The binder covers a surface of a bacterial 2',3'-cyclic-nucleotide 2'-phosphodiesterase made of β-strands and their neighboring loops. The starting design, a 63-residue minibinder, lays its first helix against this surface and pairs its third strand with a target strand through backbone hydrogen bonds.

Target sequence: MQLVSVLKEKTPVVFVDFHAEATSEKIAMGRFLDGKVSAVVGTHTHVQTADEQIFPGGTAFLCDVGFTGAHESVIGRRIEPVLKRFVSGLPQRFEVADEDVRFSAVLITVDDITGKSTAIERIFEKLES

Starting binder: MKFSDDEVKTIKLAKKIFKKILKEKDDDNEIELLTFDGGDDRRIVFTSKNGDFFVVYLDNVDV

The predicted pose of the binder on its target:
Amino acid sequence: MQLVSVLKEKTPVVFVDFHAEATSEKIAMGRFLDGKVSAVVGTHTHVQTADEQIFPGGTAFLCDVGFTGAHESVIGRRIEPVLKRFVSGLPQRFEVADEDVRFSAVLITVDDITGKSTAIERIFEKLES
Amino acid sequence: MKFSDDEVKTIKLAKKIFKKILKEKDDDNEIELLTFDGGDDRRIVFTSKNGDFFVVYLDNVDV
């Protein structure tokens, strides 16, 4: 069991970040921890999933939060060097992309007396320059 | 933990967005940055007095 020690000592709020290869492992961990932690979130593909929910025991869940950064990109990196690496197999220096910046996040509201989540909202916002 | 210049820009952006969200909710826009222990994935968490948690992942993965 990967329990992240992000819990502040002054509150029953427990936040679990779970990185797993398989979607089934992420969902199973969320169900196992339901009622035991405030939230189970994570990332692997860095593409936000639309499966936000609060389980019956009060645990918020989202399979993948996604990434924040430039989305005219390959996961935040300029497209051309990444494609050149894939096509040629030769080393490339990847550069941070800067176009189409989007904010990918999750907002979780937790009752800090009980440690149970009462709301979860996905955020995916294009930012105008 | 040290953040790169690009990561600092993302953190500032995330903070600005979270403050905007709190203002729209007519919530207190005092926020605190929390960092996660032991992660290979770089993540940031902002929290507010009213129990909001705002989770963002930085783009530091291998491509």

All structures and binding outcomes here come from a prediction model, and none has been measured. Mutations always refer to the binder.

## Design 1: F54L

F54, in the third strand, rests against target F103, A105, L107 and I123. With F54L applied, predicted binding is enhanced, and this design becomes the running best. Leucine keeps F103, A105 and L107 but lets go of I123, while binder F36 loses target F15 and D17. These losses do not explain the gain, though a smaller, nonaromatic side chain may fit this hydrophobic patch more easily.

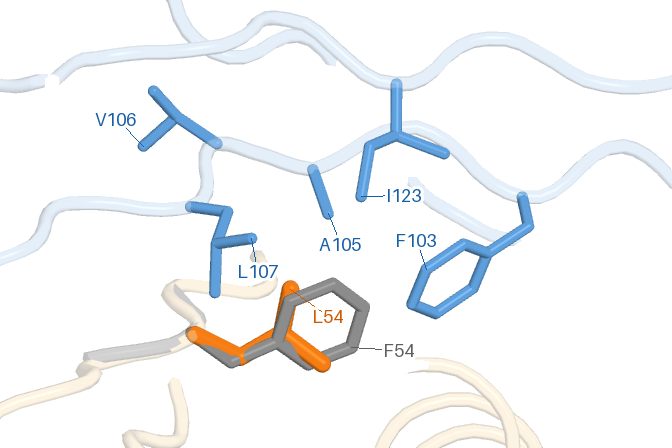
F54L beside target F103, A105, L107 and I123, with the old side chain gray, the new one orange and target residues blue. In every panel, a dashed line is a polar contact in that particular model; the description keeps to bonds found in a majority of the models.

## Design 2: L54Q, L58Y, D59E

L54 sits on target F103, A105 and L107. In the loop after the third strand, L58 grazes target F67 and T68, and D59 contacts F67 and G69 and hydrogen-bonds to the R77 backbone. The model estimates that these mutations greatly diminish binding. The pose shifts, all the new side chains make only glancing contact, and binder G51 and D52 lose their hydrogen bonds to target V110 and T109. A polar glutamine on a hydrophobic patch is a plausible cause, but it is not tested alone.

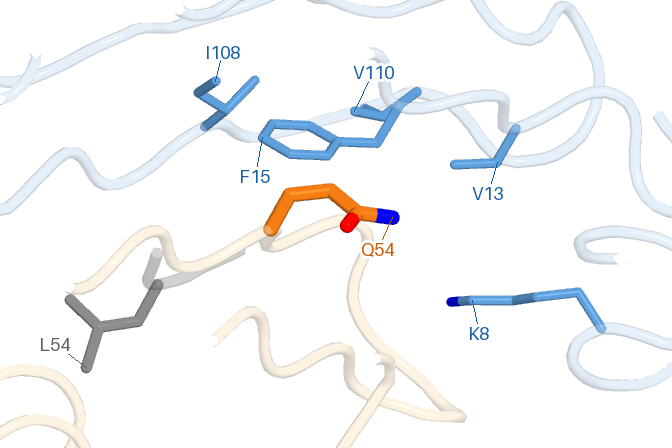
L54Q near target V13, F15 and I108, with the old binder superimposed on the new pose.

## Design 3: F18Y, G39D, D59E

Helix residue F18 leans on target L107, loop residue G39 skims Q2, and D59 contacts F67, G69 and the R77 backbone. Of the running best and this variant, the better predicted binder is the running best. D39 gains a hydrogen bond to target Q2, but Y18 nearly leaves L107, and E59 lies against F67 and G76 without the R77 bond. The new polar contact may be too little to repay those losses.

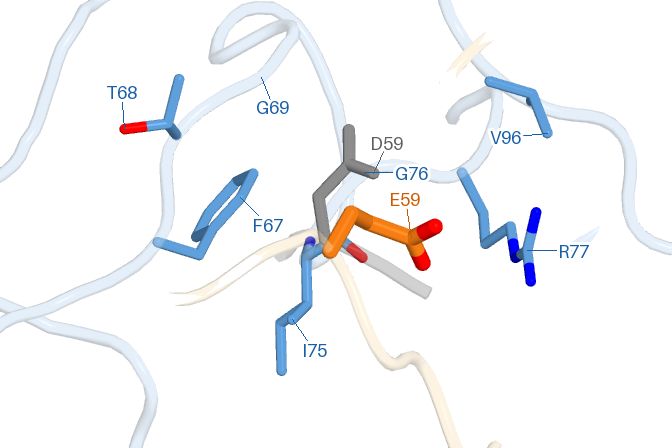
D59E among target F67, G69, G76 and R77.

## Design 4: I17A, F36R, L58Q

I17 in the helix touches target F103, F36 in a loop touches V4, and L58 brushes F67 and T68. The predicted effect of the mutations on binding is severely detrimental. The model finds no reliable placement for the binder, so there are no new contacts to read. Each mutation shrinks or replaces a hydrophobic side chain, which could undermine the interface or the binder's own fold.

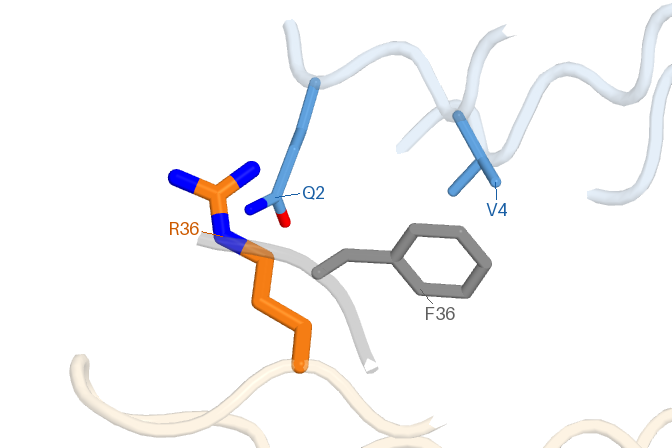
F36R with target Q2 and V4.

## Design 5: V55M

V55, in the third strand, contacts target F15 and V106 and shares a backbone hydrogen bond with V106. The V55M variant is predicted to bind about as well as the running best, which stays in place. Methionine keeps F15 and the backbone bond and trades V106 packing for V41. Binder Y57 loses its contact with target G42 and its backbone bond to T68. The site seems to accept a longer hydrophobic side chain, with gains and losses roughly canceling.

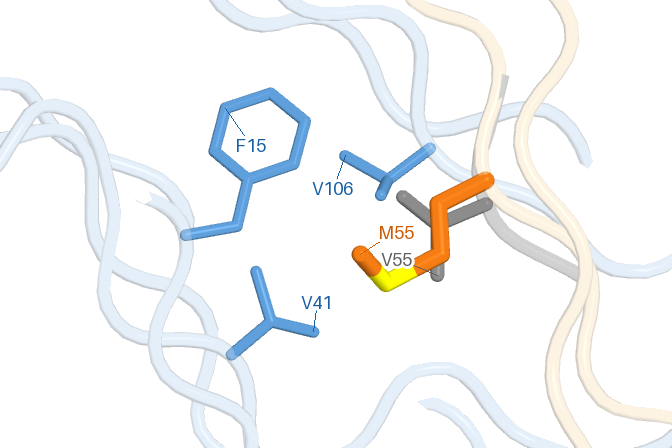
V55M among target F15, V41 and V106.

## Design 6: K20R, D26E, F53Y

Neither K20 in the helix nor D26 in a loop holds a steady contact with the target. F53, in the third strand, lies against target K8, V13, F15 and V110, its backbone bonded to I108. With these mutations applied, binding is expected to improve, and all are carried forward. R20 forms a salt bridge with target E125, while E26 stays out of contact. Y53 keeps V13, F15, V110 and the backbone bond. Arginine's long reach to an acidic partner is an appealing explanation, although its share cannot be separated from the others.

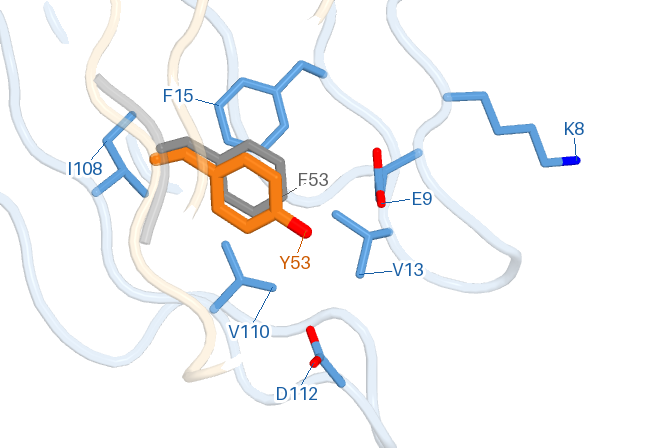
F53Y with target K8, V13, F15, I108 and V110.

## Design 7: L54Y

L54 occupies the patch formed by target F103, A105 and L107. The model estimates that L54Y sharply diminishes binding. Tyrosine retains only L107, and the pose shifts. Binder K25 finds a salt bridge with target E121, but the hydrogen bonds from binder D41 to H19 and from G51 to V110 disappear. Since phenylalanine was accommodated here, if less well than leucine, the hydroxyl probably adds length and polarity that the patch cannot absorb.

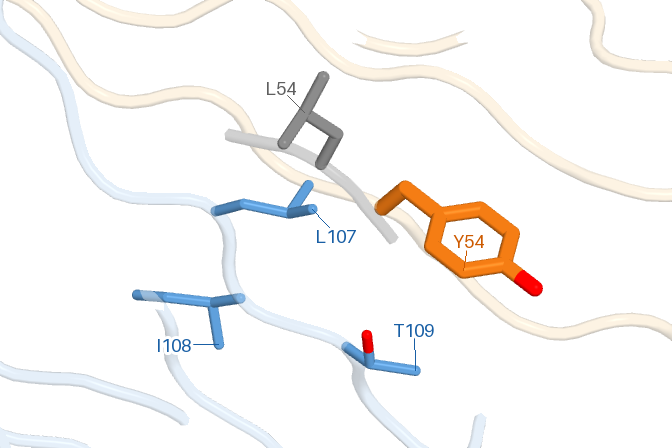
L54Y near target L107, I108 and T109, with the old binder overlaid on the new pose.

## Design 8: A14V, R43N, Y57L

A14 in the helix touches target F103, and R43 in the second strand forms a salt bridge with D17. Y57, in the third strand, hydrogen-bonds to D17, contacts G42, T43 and V65, and pairs its backbone with T68. Between this variant and the running best, the prediction favors neither, so the mutations are not kept. V14 stays on target F103, N43 replaces the salt bridge with a hydrogen bond to D17, and L57 moves to H46, G66 and F67. Some helix contacts vanish while binder I17 and F36 gain others, so the rearrangements may offset one another.

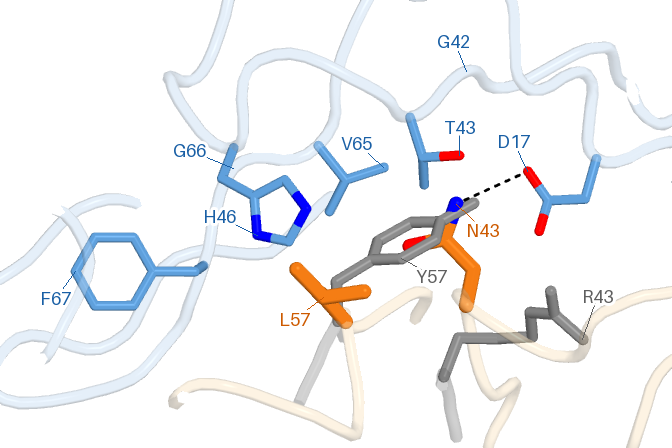
Y57L and R43N with target D17, T43, H46, G66 and F67.

## Design 9: A14Q, Y57H, D62R

A14 contacts target F103, Y57 reaches D17, G42, T43, V65 and T68, and D62, near the binder's C-terminus, has no lasting partner. The computed effect on binding is strongly detrimental. Q14 still touches target F103, H57 makes only a hydrogen bond to H46, and R62 finds nothing. Binder T10, L13 and F18 lose contacts, but they also do so in design 8 at no predicted cost. The difference may be that histidine fails to replace tyrosine's packing, or that glutamine is too polar beside F103.

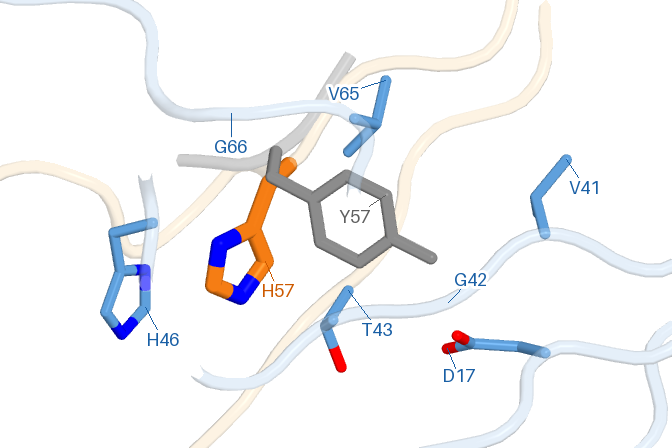
Y57H with target D17, G42, T43, H46 and V65.

## Design 10: D6A, D41E, L54A

Helix residue D6 grazes target V96. Loop residue D41 hydrogen-bonds to H19 while lying near the like-charged D17, and L54 covers F103, A105 and L107. This variant is predicted to bind worse than the running best. A6 has no steady contact, E41 rests on target H19 and T43 without the hydrogen bond, and A54 only brushes V106 and L107. Alanine is probably too small for the patch, and the lost bond may add to the cost.

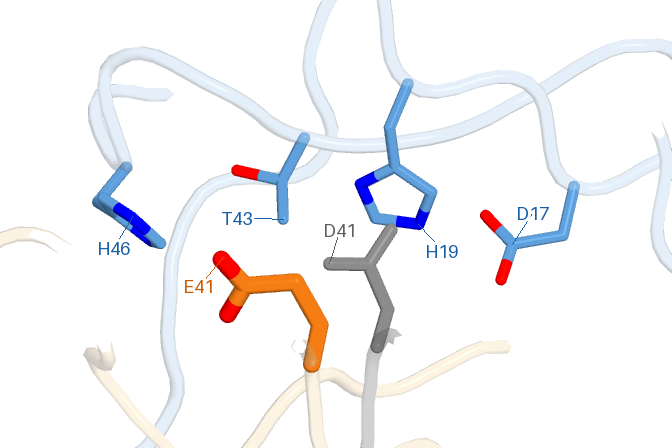
D41E with target D17, H19, T43 and H46.

## Design 11: L34I, V55I, D62N

L34, in the first strand, touches target L7. V55 contacts F15 and V106, and D62 has no steady partner. With these mutations applied, predicted binding is enhanced, and the design becomes the running best. I34 leaves the target, N62 settles on V96, and binder D59 takes over the H46 contact from V61. I55 adds target V41 while keeping F15, V106 and the backbone bond. Isoleucine thus gains methionine's reach without giving up valine's contacts, and its β-branching suits a strand. That may help, though the gain belongs to the mutations as a set.

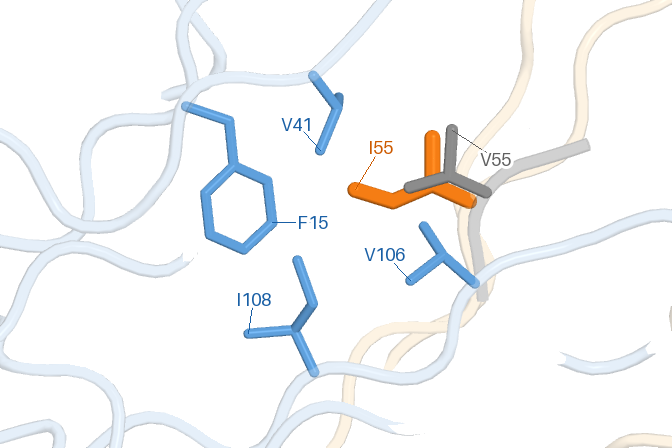
V55I among target F15, V41, V106 and I108.

## Design 12: D41L

D41 hydrogen-bonds to target H19 and lies against H19 and T43. The model estimates that D41L diminishes binding. Leucine still touches H19, but it cannot form a side-chain hydrogen bond and it loses T43. As the only mutation, it gives direct evidence that this polar site suits aspartate better than a hydrophobic residue of similar size.

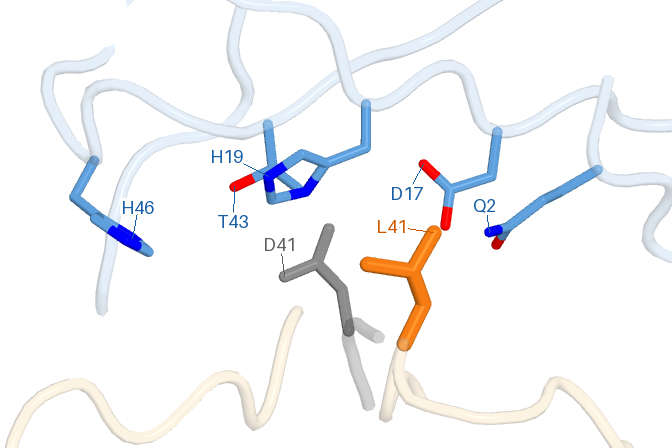
D41L with target D17, H19 and T43.

## Design 13: G39L, D52F, L58Y

Loop residues G39 and L58 have no steady target contacts in the running best, while D52 in the third strand hydrogen-bonds to target T109. Of the two designs, the running best is the better predicted binder by a wide margin. L39 reaches target L3, F52 rests on T109 without the hydrogen bond, and Y58 skims T68. Binder D41 loses its bond to H19, and Y57 no longer lies against D17. The added bulk seems to disrupt polar contacts at separate parts of the interface.

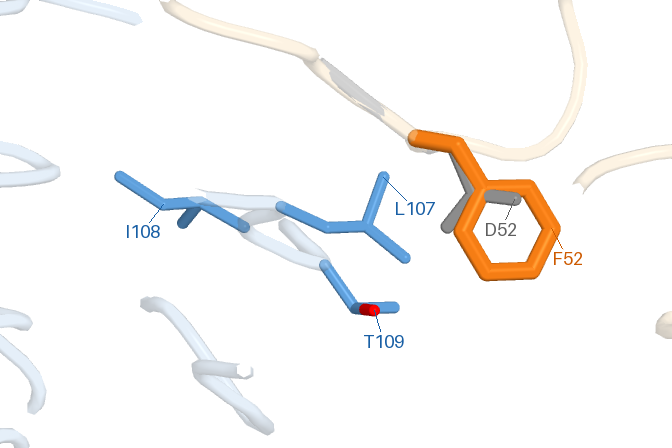
D52F beside target L107, I108 and T109.

## Design 14: V61K

V61, in the C-terminal loop, makes only slight contact with target T68. The predicted effect of V61K on binding is detrimental. Lysine finds no stable partner, and its binder neighbors D59 and N62 lose target H46 and V96. Farther away, binder E32 approaches the like-charged target E9. Valine may help position the tail even though it contributes little contact itself.

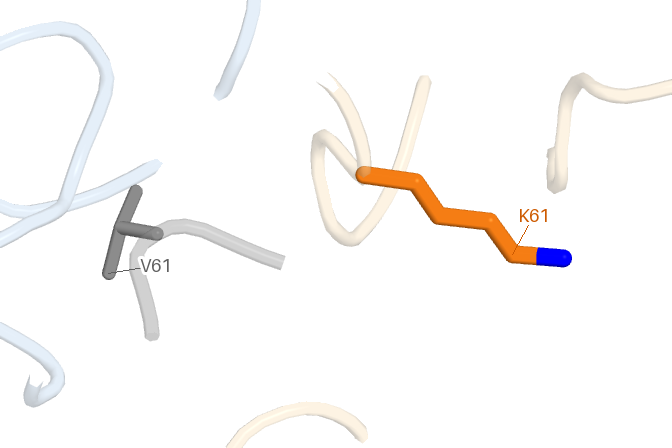
V61K with the old binder superimposed on the new pose and no target residue near enough to draw.

## Design 15: T10I, D41Y, Y53F

Helix residue T10 touches target T68, and D41 contacts T43 and hydrogen-bonds to H19. Y53 lies against K8, V13, F15 and V110. The variant is expected to bind worse than the running best. I10 keeps target T68, F53 keeps everything except K8, and Y41 touches H19 and T43 without the hydrogen bond. Losing that bond would fit the other replacements of D41, though the other mutations may contribute.

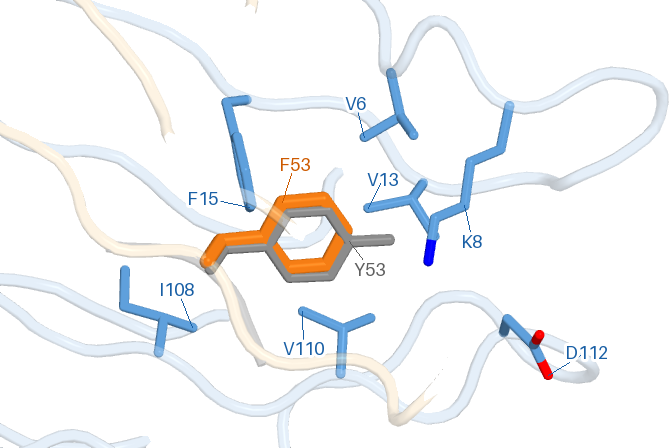
Y53F with target K8, V13, F15 and V110.

## Design 16: F36W, D40N, Y53L

Loop residues F36 and D40 touch target V6 and graze Q2, respectively. Y53 spreads over K8, V13, F15 and V110. With these mutations applied, predicted binding is greatly reduced. W36 moves to target Q2 and V4, hydrogen-bonding to Q2, and N40 has no steady contact. L53 keeps only V110 and the backbone bond to I108, while binder L54 loses A105. Leucine probably cannot cover the surface that either aromatic ring spans, although the shift at position 36 could also matter.

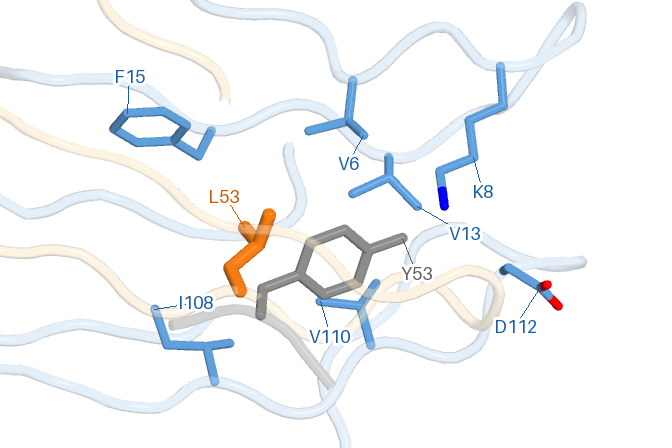
Y53L with target V13, F15, I108 and V110.

## Design 17: I21L

I21, in the helix, rests on target L107. The model estimates that I21L leaves binding essentially unchanged, and it is not kept. Leucine contacts target I123 instead, while binder F36 and Y53 pick up V4 and L7. Exchanging one hydrophobic neighbor for another appears to be an even trade.

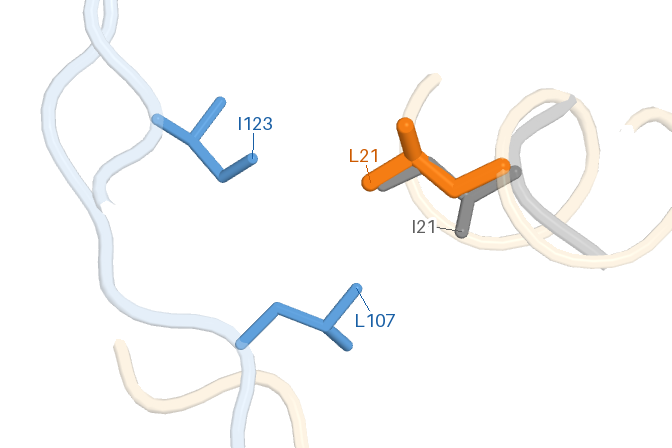
I21L beside target L107 and I123.

## The overall best

Design 11 is the overall best, carrying K20R, D26E, L34I, F53Y, F54L, V55I and D62N. Its modeled interface is confident, and it is predicted to bind far better than the starting design.

Final binder: MKFSDDEVKTIKLAKKIFKRILKEKEDDNEIELITFDGGDDRRIVFTSKNGDYLIVYLDNVNV

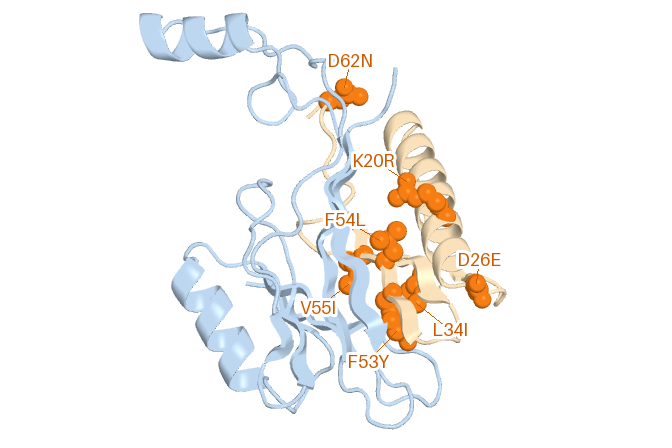
The whole final complex, with the target pale blue, the binder pale orange and side chains that differ from the start as orange spheres.

## What this target wants

The predictions favor an interface built on the binder's third strand, with backbone bonds from positions 51, 53 and 55 to target V110, I108 and V106. Position 53 appears to need an aromatic ring across target V13, F15 and V110. Position 54 does best with leucine beside A105 and L107. Position 55 accepts valine, methionine or isoleucine, with isoleucine contacting F15, V41 and V106 together. Hydrophobic helix residues at 13, 14, 17, 18 and 21 cover target F103, L107 and L127.

Among polar contacts, the best-supported preference is a short aspartate at 41 bonding to target H19. The best design also pairs D52 with T109, R20 with E125, and R43 and Y57 with D17, although design 8 shows that those last residues can be replaced in combination.

The predictions disfavor tyrosine at 54, leucine at 41 and lysine at 61, each tested alone. With less certainty, they also argue against small or polar residues at 54, losing the ring at 53, giving up the hydrogen bond at 52, and stripping several hydrophobic side chains at once.